Substitutions in a minibinder against bacterial cytidine deaminase

Target, bacterial cytidine deaminase: MGKQTTRLDQKLIDAAIEQATIRFPTGCAGAAAIYTSDGEFLTSVCFDCLNESANLCHETGAICEANRRNYTVTALVCVSRESPTGSFFILTPCGICKERLARWGFDVEVAVPHESGPTQWIAKTLSEVQRFYWGKPGARDGLNERK

Starting binder: SENMTPAEKEIARFQSRRMLRKMIRKTKLRLKYLPDDEESEETREQLKDILKNTKALLAKVKKVKDVDEIAQMIEDFFDDQIEKHGALFIYLNV

Computed backbone of the complex, before any changes:
Amino acid sequence: MGKQTTRLDQKLIDAAIEQATIRFPTGCAGAAAIYTSDGEFLTSVCFDCLNESANLCHETGAICEANRRNYTVTALVCVSRESPTGSFFILTPCGICKERLARWGFDVEVAVPHESGPTQWIAKTLSEVQRFYWGKPGARDGLNERK
Amino acid sequence: SENMTPAEKEIARFQSRRMLRKMIRKTKLRLKYLPDDEESEETREQLKDILKNTKALLAKVKKVKDVDEIAQMIEDFFDDQIEKHGALFIYLNV
Repeated sequence: MGKQTTRLDQKLIDAAIEQATIRFPTGCAGAAAIYTSDGEFLTSVCFDCLNESANLCHETGAICEANRRNYTVTALVCVSRESPTGSFFILTPCGICKERLARWGFDVEVAVPHESGPTQWIAKTLSEVQRFYWGKPGARDGLNERK
Repeated sequence: SENMTPAEKEIARFQSRRMLRKMIRKTKLRLKYLPDDEESEETREQLKDILKNTKALLAKVKKVKDVDEIAQMIEDFFDDQIEKHGALFIYLNV
């Protein structure tokens, strides 16, 4: 049988792209996908409201579903394109979504744009993308060294 | 901006256009559900003007590569729309 994976890979990016394309076949499109520690993946799309402060990011639906099923999130990707002929860009999760992911620890992997271009990705841990989160290991080490 | 890589600049341009697309979508949705009565007529005309000007800005931004120029164009646009439409524009976009 095939091995399940909980680490970020191209299959997860492809799942997000597929969800975006299915939901938004003719226009701009975006979606997120997550892996869980049991090898499941979940996808979701954003929900734009009349007031910006009420918008739900691409990631929110999948995160809420993982919590509802009591799954542990291990990896996340967000993608977006401008048109049906456009390329999908990798989007780094926003600050709110990074906070939500932190409940599953700072080893959670996220896709960020590769240096060579935003259609390519590289995996980073939440720890690597969230420098000054007070609750992660070592976050306060520098504060005590000022004298 | 001087220290941005080409990839970071491309993402910044993409995000600027995405923000404007979201503004257009939101304004269209507001127009769709605005009551069709006299009390709403001023708001309807303001929303139509905001929609027109935001579409025009998006078309201009699509032609610009310089990320600092795009940022200035958006800042100027926000100032102009706040001056013209006041609290309505602020509610929609801040």

Every structure and binding outcome here is a prediction from a modeled interface, not a measurement.

Design 1. E10R+Y91M in the binder ranked worse than the start, which remained the running best. Binder E10 had rested against target F89 and P118, while binder Y91 only grazed target N51. The variant could not be placed reliably, and neither substitution could be blamed alone.

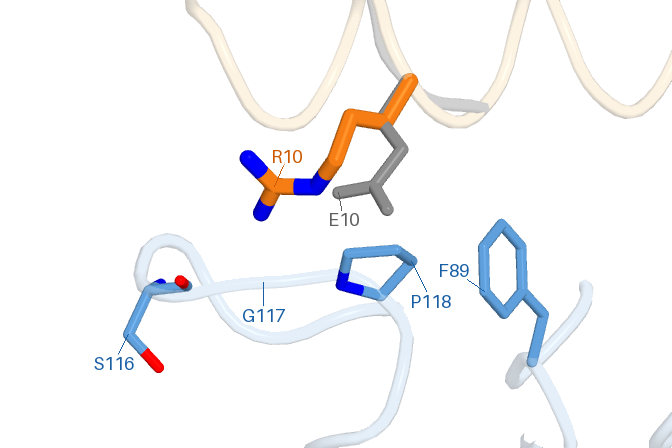
E10R overlaid on the earlier pose near target F89 and P118, with the old side chain gray, the new one orange and target residues blue. Dashes in these pictures mark polar contacts in a single prediction; the discussion ignores those that don't recur across predictions.

Design 2. I11W was predicted to be damaging and was dropped. On the binder's first helix, I11 had sat against target P113 and P118. Tryptophan may be too bulky to fit beside these prolines, although its own position was uncertain.

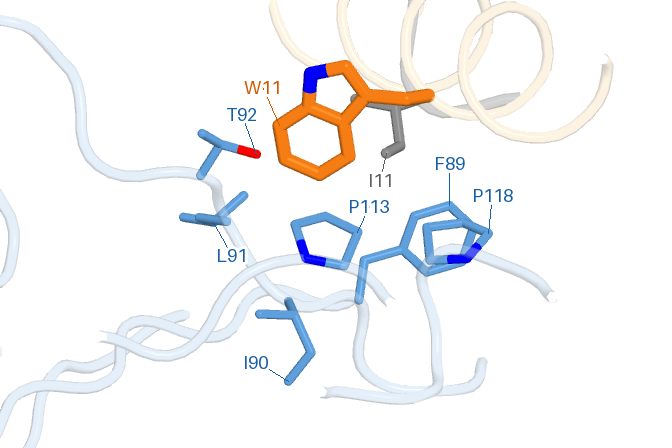
I11W beside target F89, L91, P113 and P118.

Design 3. A7T ranked better and became the running best. Alanine had only brushed target H114, E115 and G117. Threonine hydrogen-bonded to the backbone of target E115 and G117 and lay against G117 and P118. Its small, hydroxyl-bearing side chain probably suited the exposed backbone of this loop.

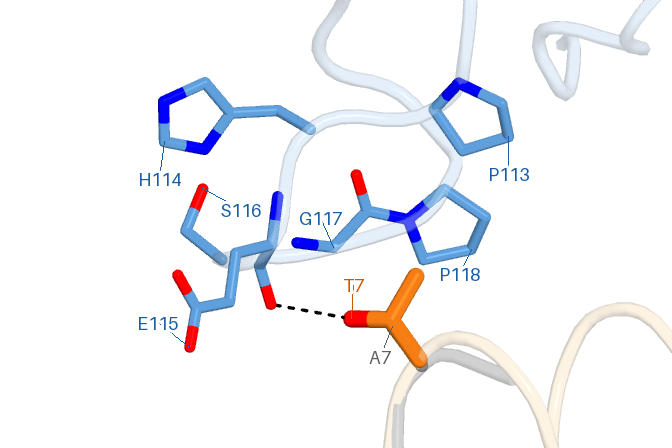
A7T at the target segment from P113 to P118.

Design 4. E38D+K48E+K55E was predicted to be tolerated, with no gain, and was not kept. All three positions lay on the binder's second helix and had no lasting target contact before or after, which probably explains why even two charge reversals mattered little.

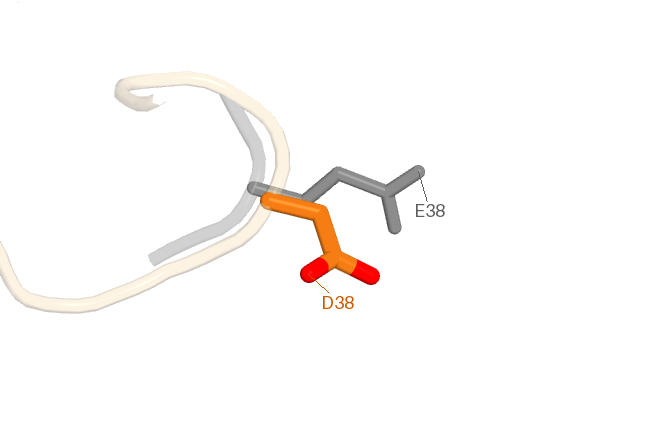
E38D, with no target residue near enough to be drawn.

Design 5. R30F+T43R ranked about level with the running best and was set aside. Binder F30 met target L50 as arginine had, but without the hydrogen bond to its backbone. Position 43 stayed out of the interface. Elsewhere, binder K26 lost target L50, while binder Y91 gained contact with target L50 and N51 and a backbone hydrogen bond with E52. These shifts may have offset one another.

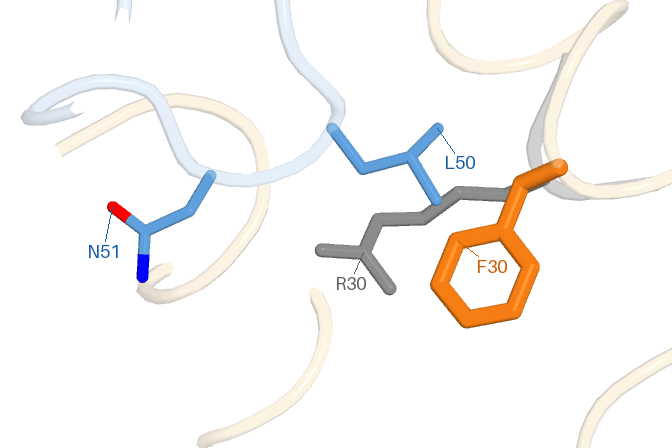
R30F next to target L50 and N51.

Design 6. F14L+Y91Q was predicted to destabilize the complex severely and was discarded. Binder F14 had nestled among target S80, R81, E82, F89 and L91, whereas binder Y91 scarcely reached target N51. No dependable placement emerged for the variant. Losing the broad aromatic ring seemed the likelier cause, but the pair did not isolate it.

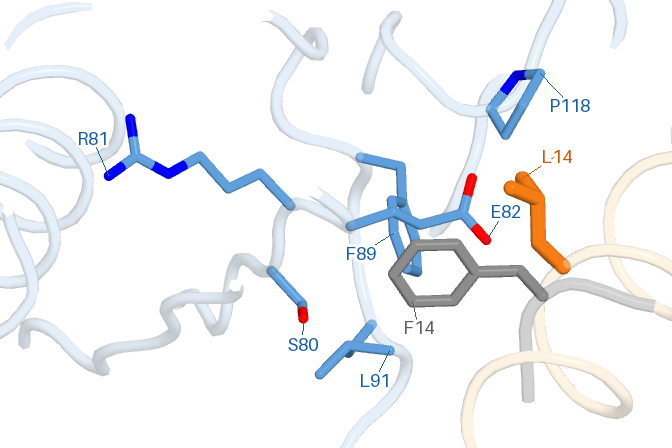
F14L among target S80, R81, E82, F89 and L91.

Design 7. V94T left the ranking essentially unchanged and was not carried forward. The binder's last residue, in a loop, skimmed target E52 and S53 as valine, and N51 as well as threonine. Such slight contact apparently left little to choose between a methyl and a hydroxyl.

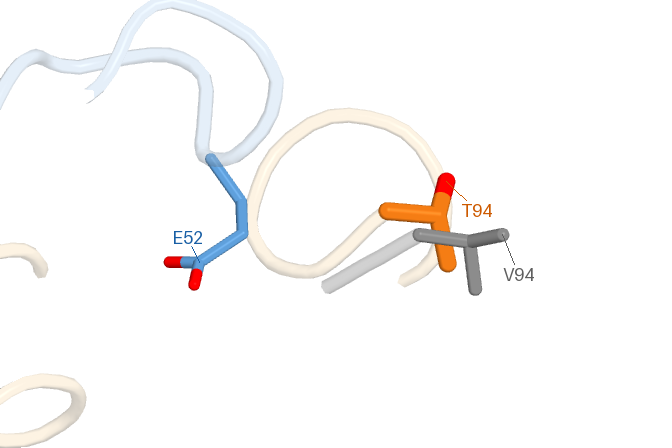
V94T near target E52.

Design 8. F14S ranked far worse, so phenylalanine stayed. The ring had spanned target S80, R81, E82, F89 and L91, and with serine the binder had no well-defined position. This single substitution pointed to F14 as an anchor, presumably because it covered a surface that a small polar side chain could not.

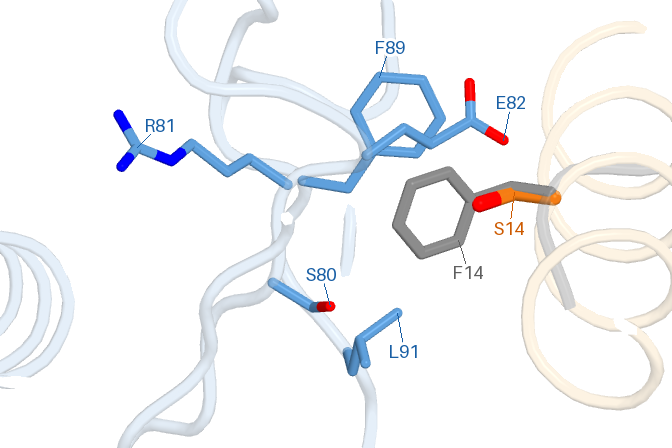
F14S overlaid on the earlier pose, with target S80, R81, E82, F89 and L91.

Design 9. R18I+K26M was predicted to be advantageous and gave the new running best. Binder R18 had made only glancing contact with target H58, S80 and L91, whereas I18 settled against target C28 and E82. Binder M26 gave up lysine's salt bridge to target E52 but lay along D48 and C49 as well as L50. Elsewhere, binder Q15, R21 and R25 gained target L91, C28 and F24, respectively. Binder T7 lost its hydrogen bond to target G117, binder R25 its salt bridge to target D48, and binder L29 its contact with target L50. Added nonpolar packing may have outweighed these losses.

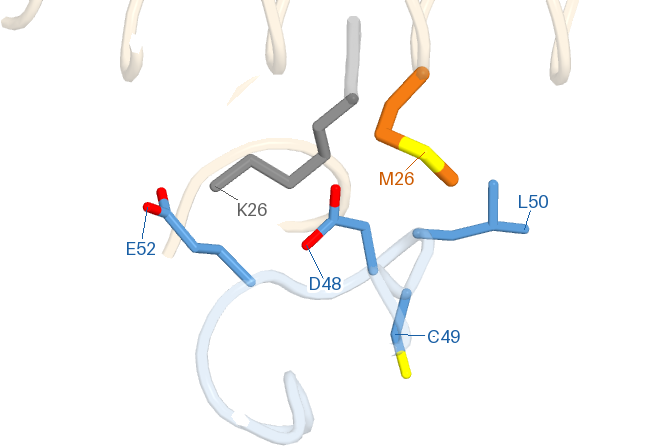
K26M alongside target D48, C49, L50 and E52.

Design 10. R21H+R25E was expected to help, and both substitutions were kept. Binder H21 stayed against target C28 and E82, replacing arginine's salt bridge to E82 with a hydrogen bond. Binder R25 had touched target F24 and hydrogen-bonded to the C28 backbone, while E25 made no persistent contact. Binder T7 regained its hydrogen bond to target G117, but the contacts at the substituted positions did not explain the improvement.

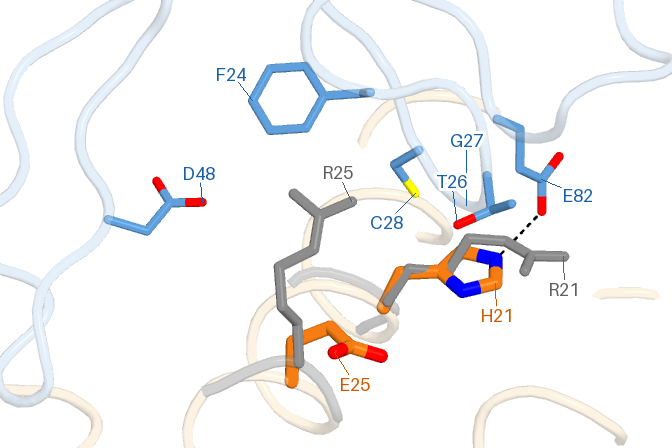
R21H+R25E with target F24, C28, D48 and E82.

Design 11. With M26K+L92M the ranking hardly moved, and the running best stood. Binder K26 exchanged methionine's contacts with target D48 and C49 for contact with L50 and a salt bridge to E52. On the binder's fourth helix, L92 had lightly touched target L50, N51 and E52, while M92 formed a backbone-to-backbone hydrogen bond with E52. The two changes could have been neutral or could have canceled out.

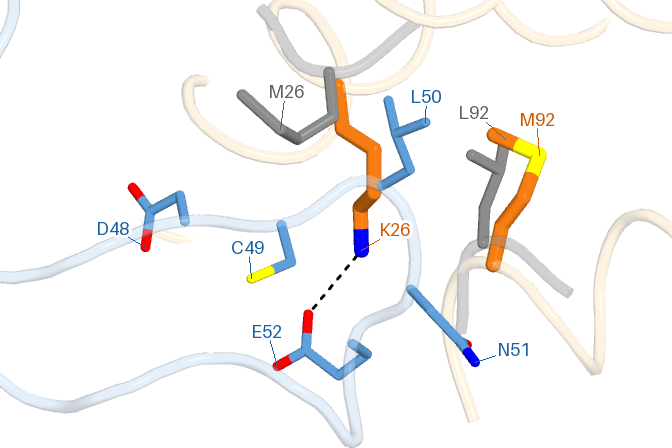
M26K+L92M along the target stretch from D48 to E52.

Design 12. H21R+L29M was expected to hurt and was dropped. Binder R21 kept target C28 and E82, with a salt bridge to E82 in place of histidine's hydrogen bond. Binder M29 met target L50, as leucine had. These contacts offered no clear reason for the decline, and a restored salt bridge did not ensure a better rank.

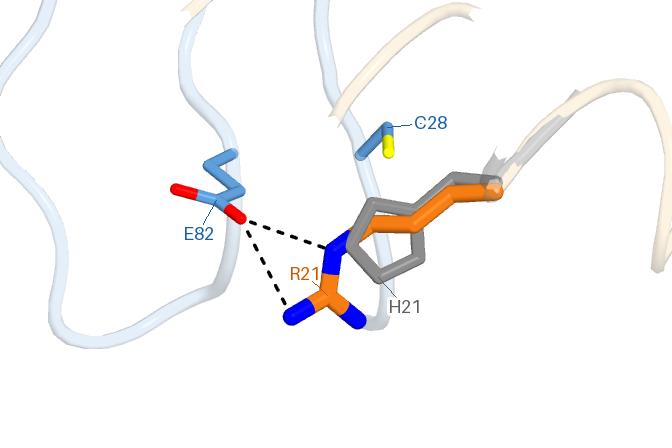
H21R beside target C28 and E82.

Design 13. R30A+Y33L+L92M ranked better and took over as the running best. Binder A30 kept only a trace of arginine's contact with target L50, and binder L33 just reached that residue, where tyrosine had made no regular contact. Binder M92 again replaced leucine's light contacts with a backbone hydrogen bond to target E52. Smaller side chains around target L50 may have eased the fit, but no substitution could be credited alone.

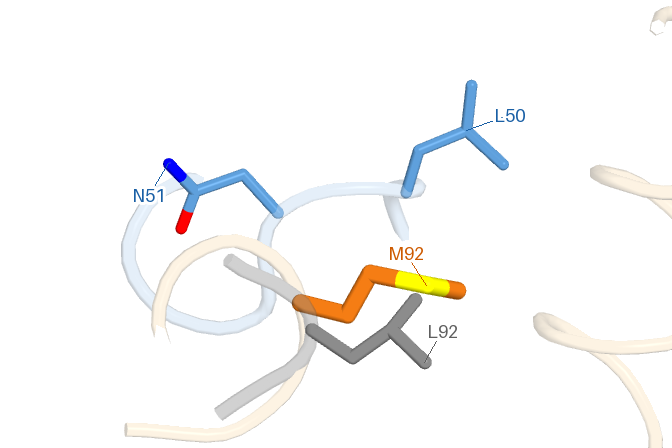
L92M near target L50 and N51.

Design 14. E10Y+I18D+L29M was predicted to be highly damaging and was discarded. Binder E10 had lain against target F89 and P118, binder I18 against target C28 and E82, and binder L29 against target L50. The new arrangement was too uncertain to read. An aspartate beside target E82 could have brought charge repulsion and poorer packing, though the other substitutions may have contributed.

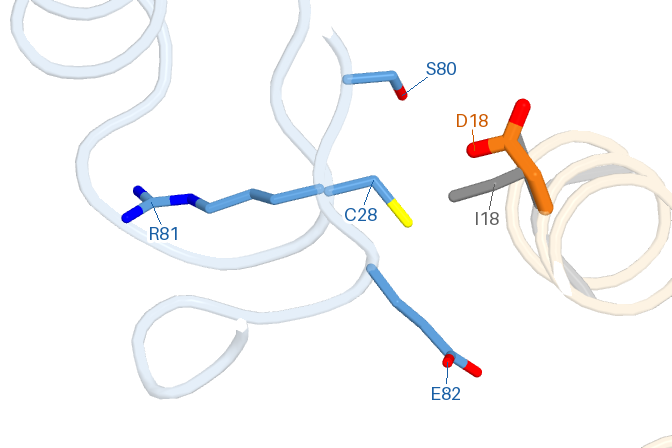
I18D with target C28, S80, R81 and E82.

Design 15. F14R+K60E ranked far worse than the running best and was not kept. Binder F14 had covered target S80, R81, E82 and F89, while binder K60 lay outside the interface. The variant could not be positioned with confidence. As with leucine and serine, loss of the aromatic ring was the most plausible explanation.

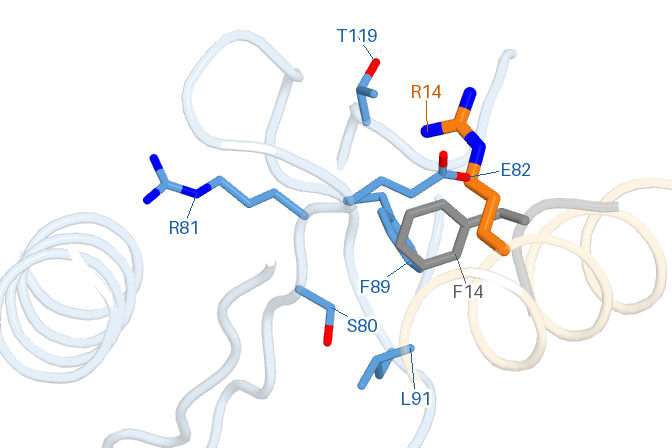
F14R among target S80, R81, E82 and F89.

Design 16. E10W+I18Y was predicted to destabilize the complex, leaving the running best unchanged. Binder W10 retained target F89 and P118 and added G117. Binder Y18 kept target C28 but traded E82 for S80 and R81. The larger rings may have fitted less comfortably despite their reach, although the contacts alone did not show why the design suffered.

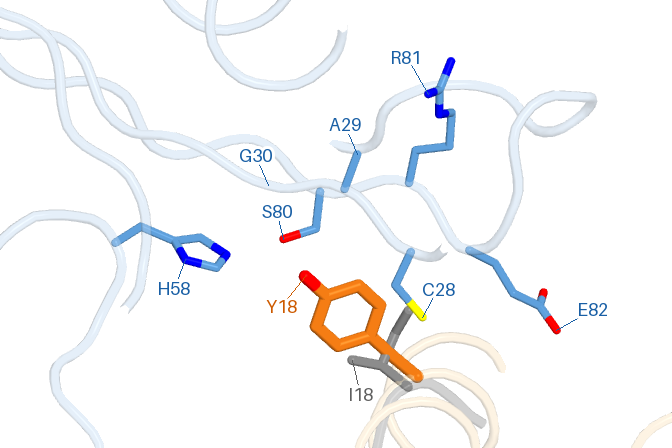
I18Y near target C28, S80, R81 and E82.

Design 17. H21K+M26K was predicted to be tolerated but brought no advantage, and was not adopted. Binder K21 stayed against target C28 and E82, turning histidine's hydrogen bond to E82 into a salt bridge. Binder K26 again swapped target D48 and C49 for L50 and a salt bridge to E52, and binder Y91 gained a backbone hydrogen bond with target E52. The cost of stripping water from the charges may have offset the new pairings.

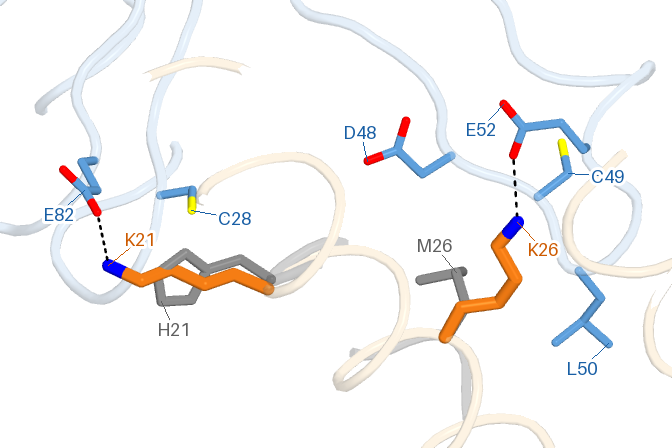
H21K+M26K with target C28, D48, C49, L50, E52 and E82.

The best overall was design 13, which carried A7T+R18I+R21H+R25E+K26M+R30A+Y33L+L92M. It ranked far better than the start, and its interface was predicted with confidence.

Final binder: SENMTPTEKEIARFQSRIMLHKMIEMTKLALKLLPDDEESEETREQLKDILKNTKALLAKVKKVKDVDEIAQMIEDFFDDQIEKHGALFIYMNV

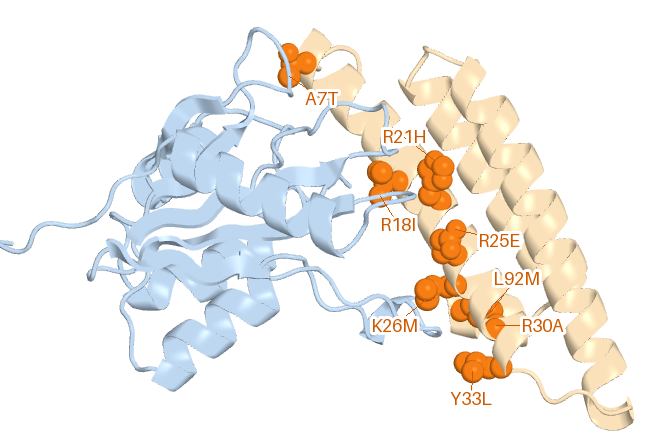
The whole final complex, with the target pale blue, the binder pale orange and side chains that differ from the start as orange spheres.

The predictions favored an interface carried mainly by the binder's first helix. The clearest preference was for phenylalanine at binder position 14, against target S80, R81, E82 and F89. Along target P113 to P118, they favored a small hydrogen-bonding threonine at binder position 7 and isoleucine over tryptophan at 11. Every design that replaced binder E10 ranked worse, though each carried other substitutions too.

Around target C28 and E82, the favored combination was a compact nonpolar I18 and a hydrogen-bonding H21 on the binder, with binder R17 forming a salt bridge to target E82. Binder Q15 rested on target L91. At target D48 to E52, binder K22 supplied a salt bridge, M26, L29 and Y91 supplied packing, and M92 made a backbone hydrogen bond. Lysine at binder positions 21 and 26 was tolerated in the combinations tried.

The predictions argued against removing the binder's F14 ring or placing tryptophan at 11 and, less certainly, against aspartate or tyrosine at 18. Extra salt bridges were no dependable gain, and the substitutions confined to the binder's second helix or last residue made little difference.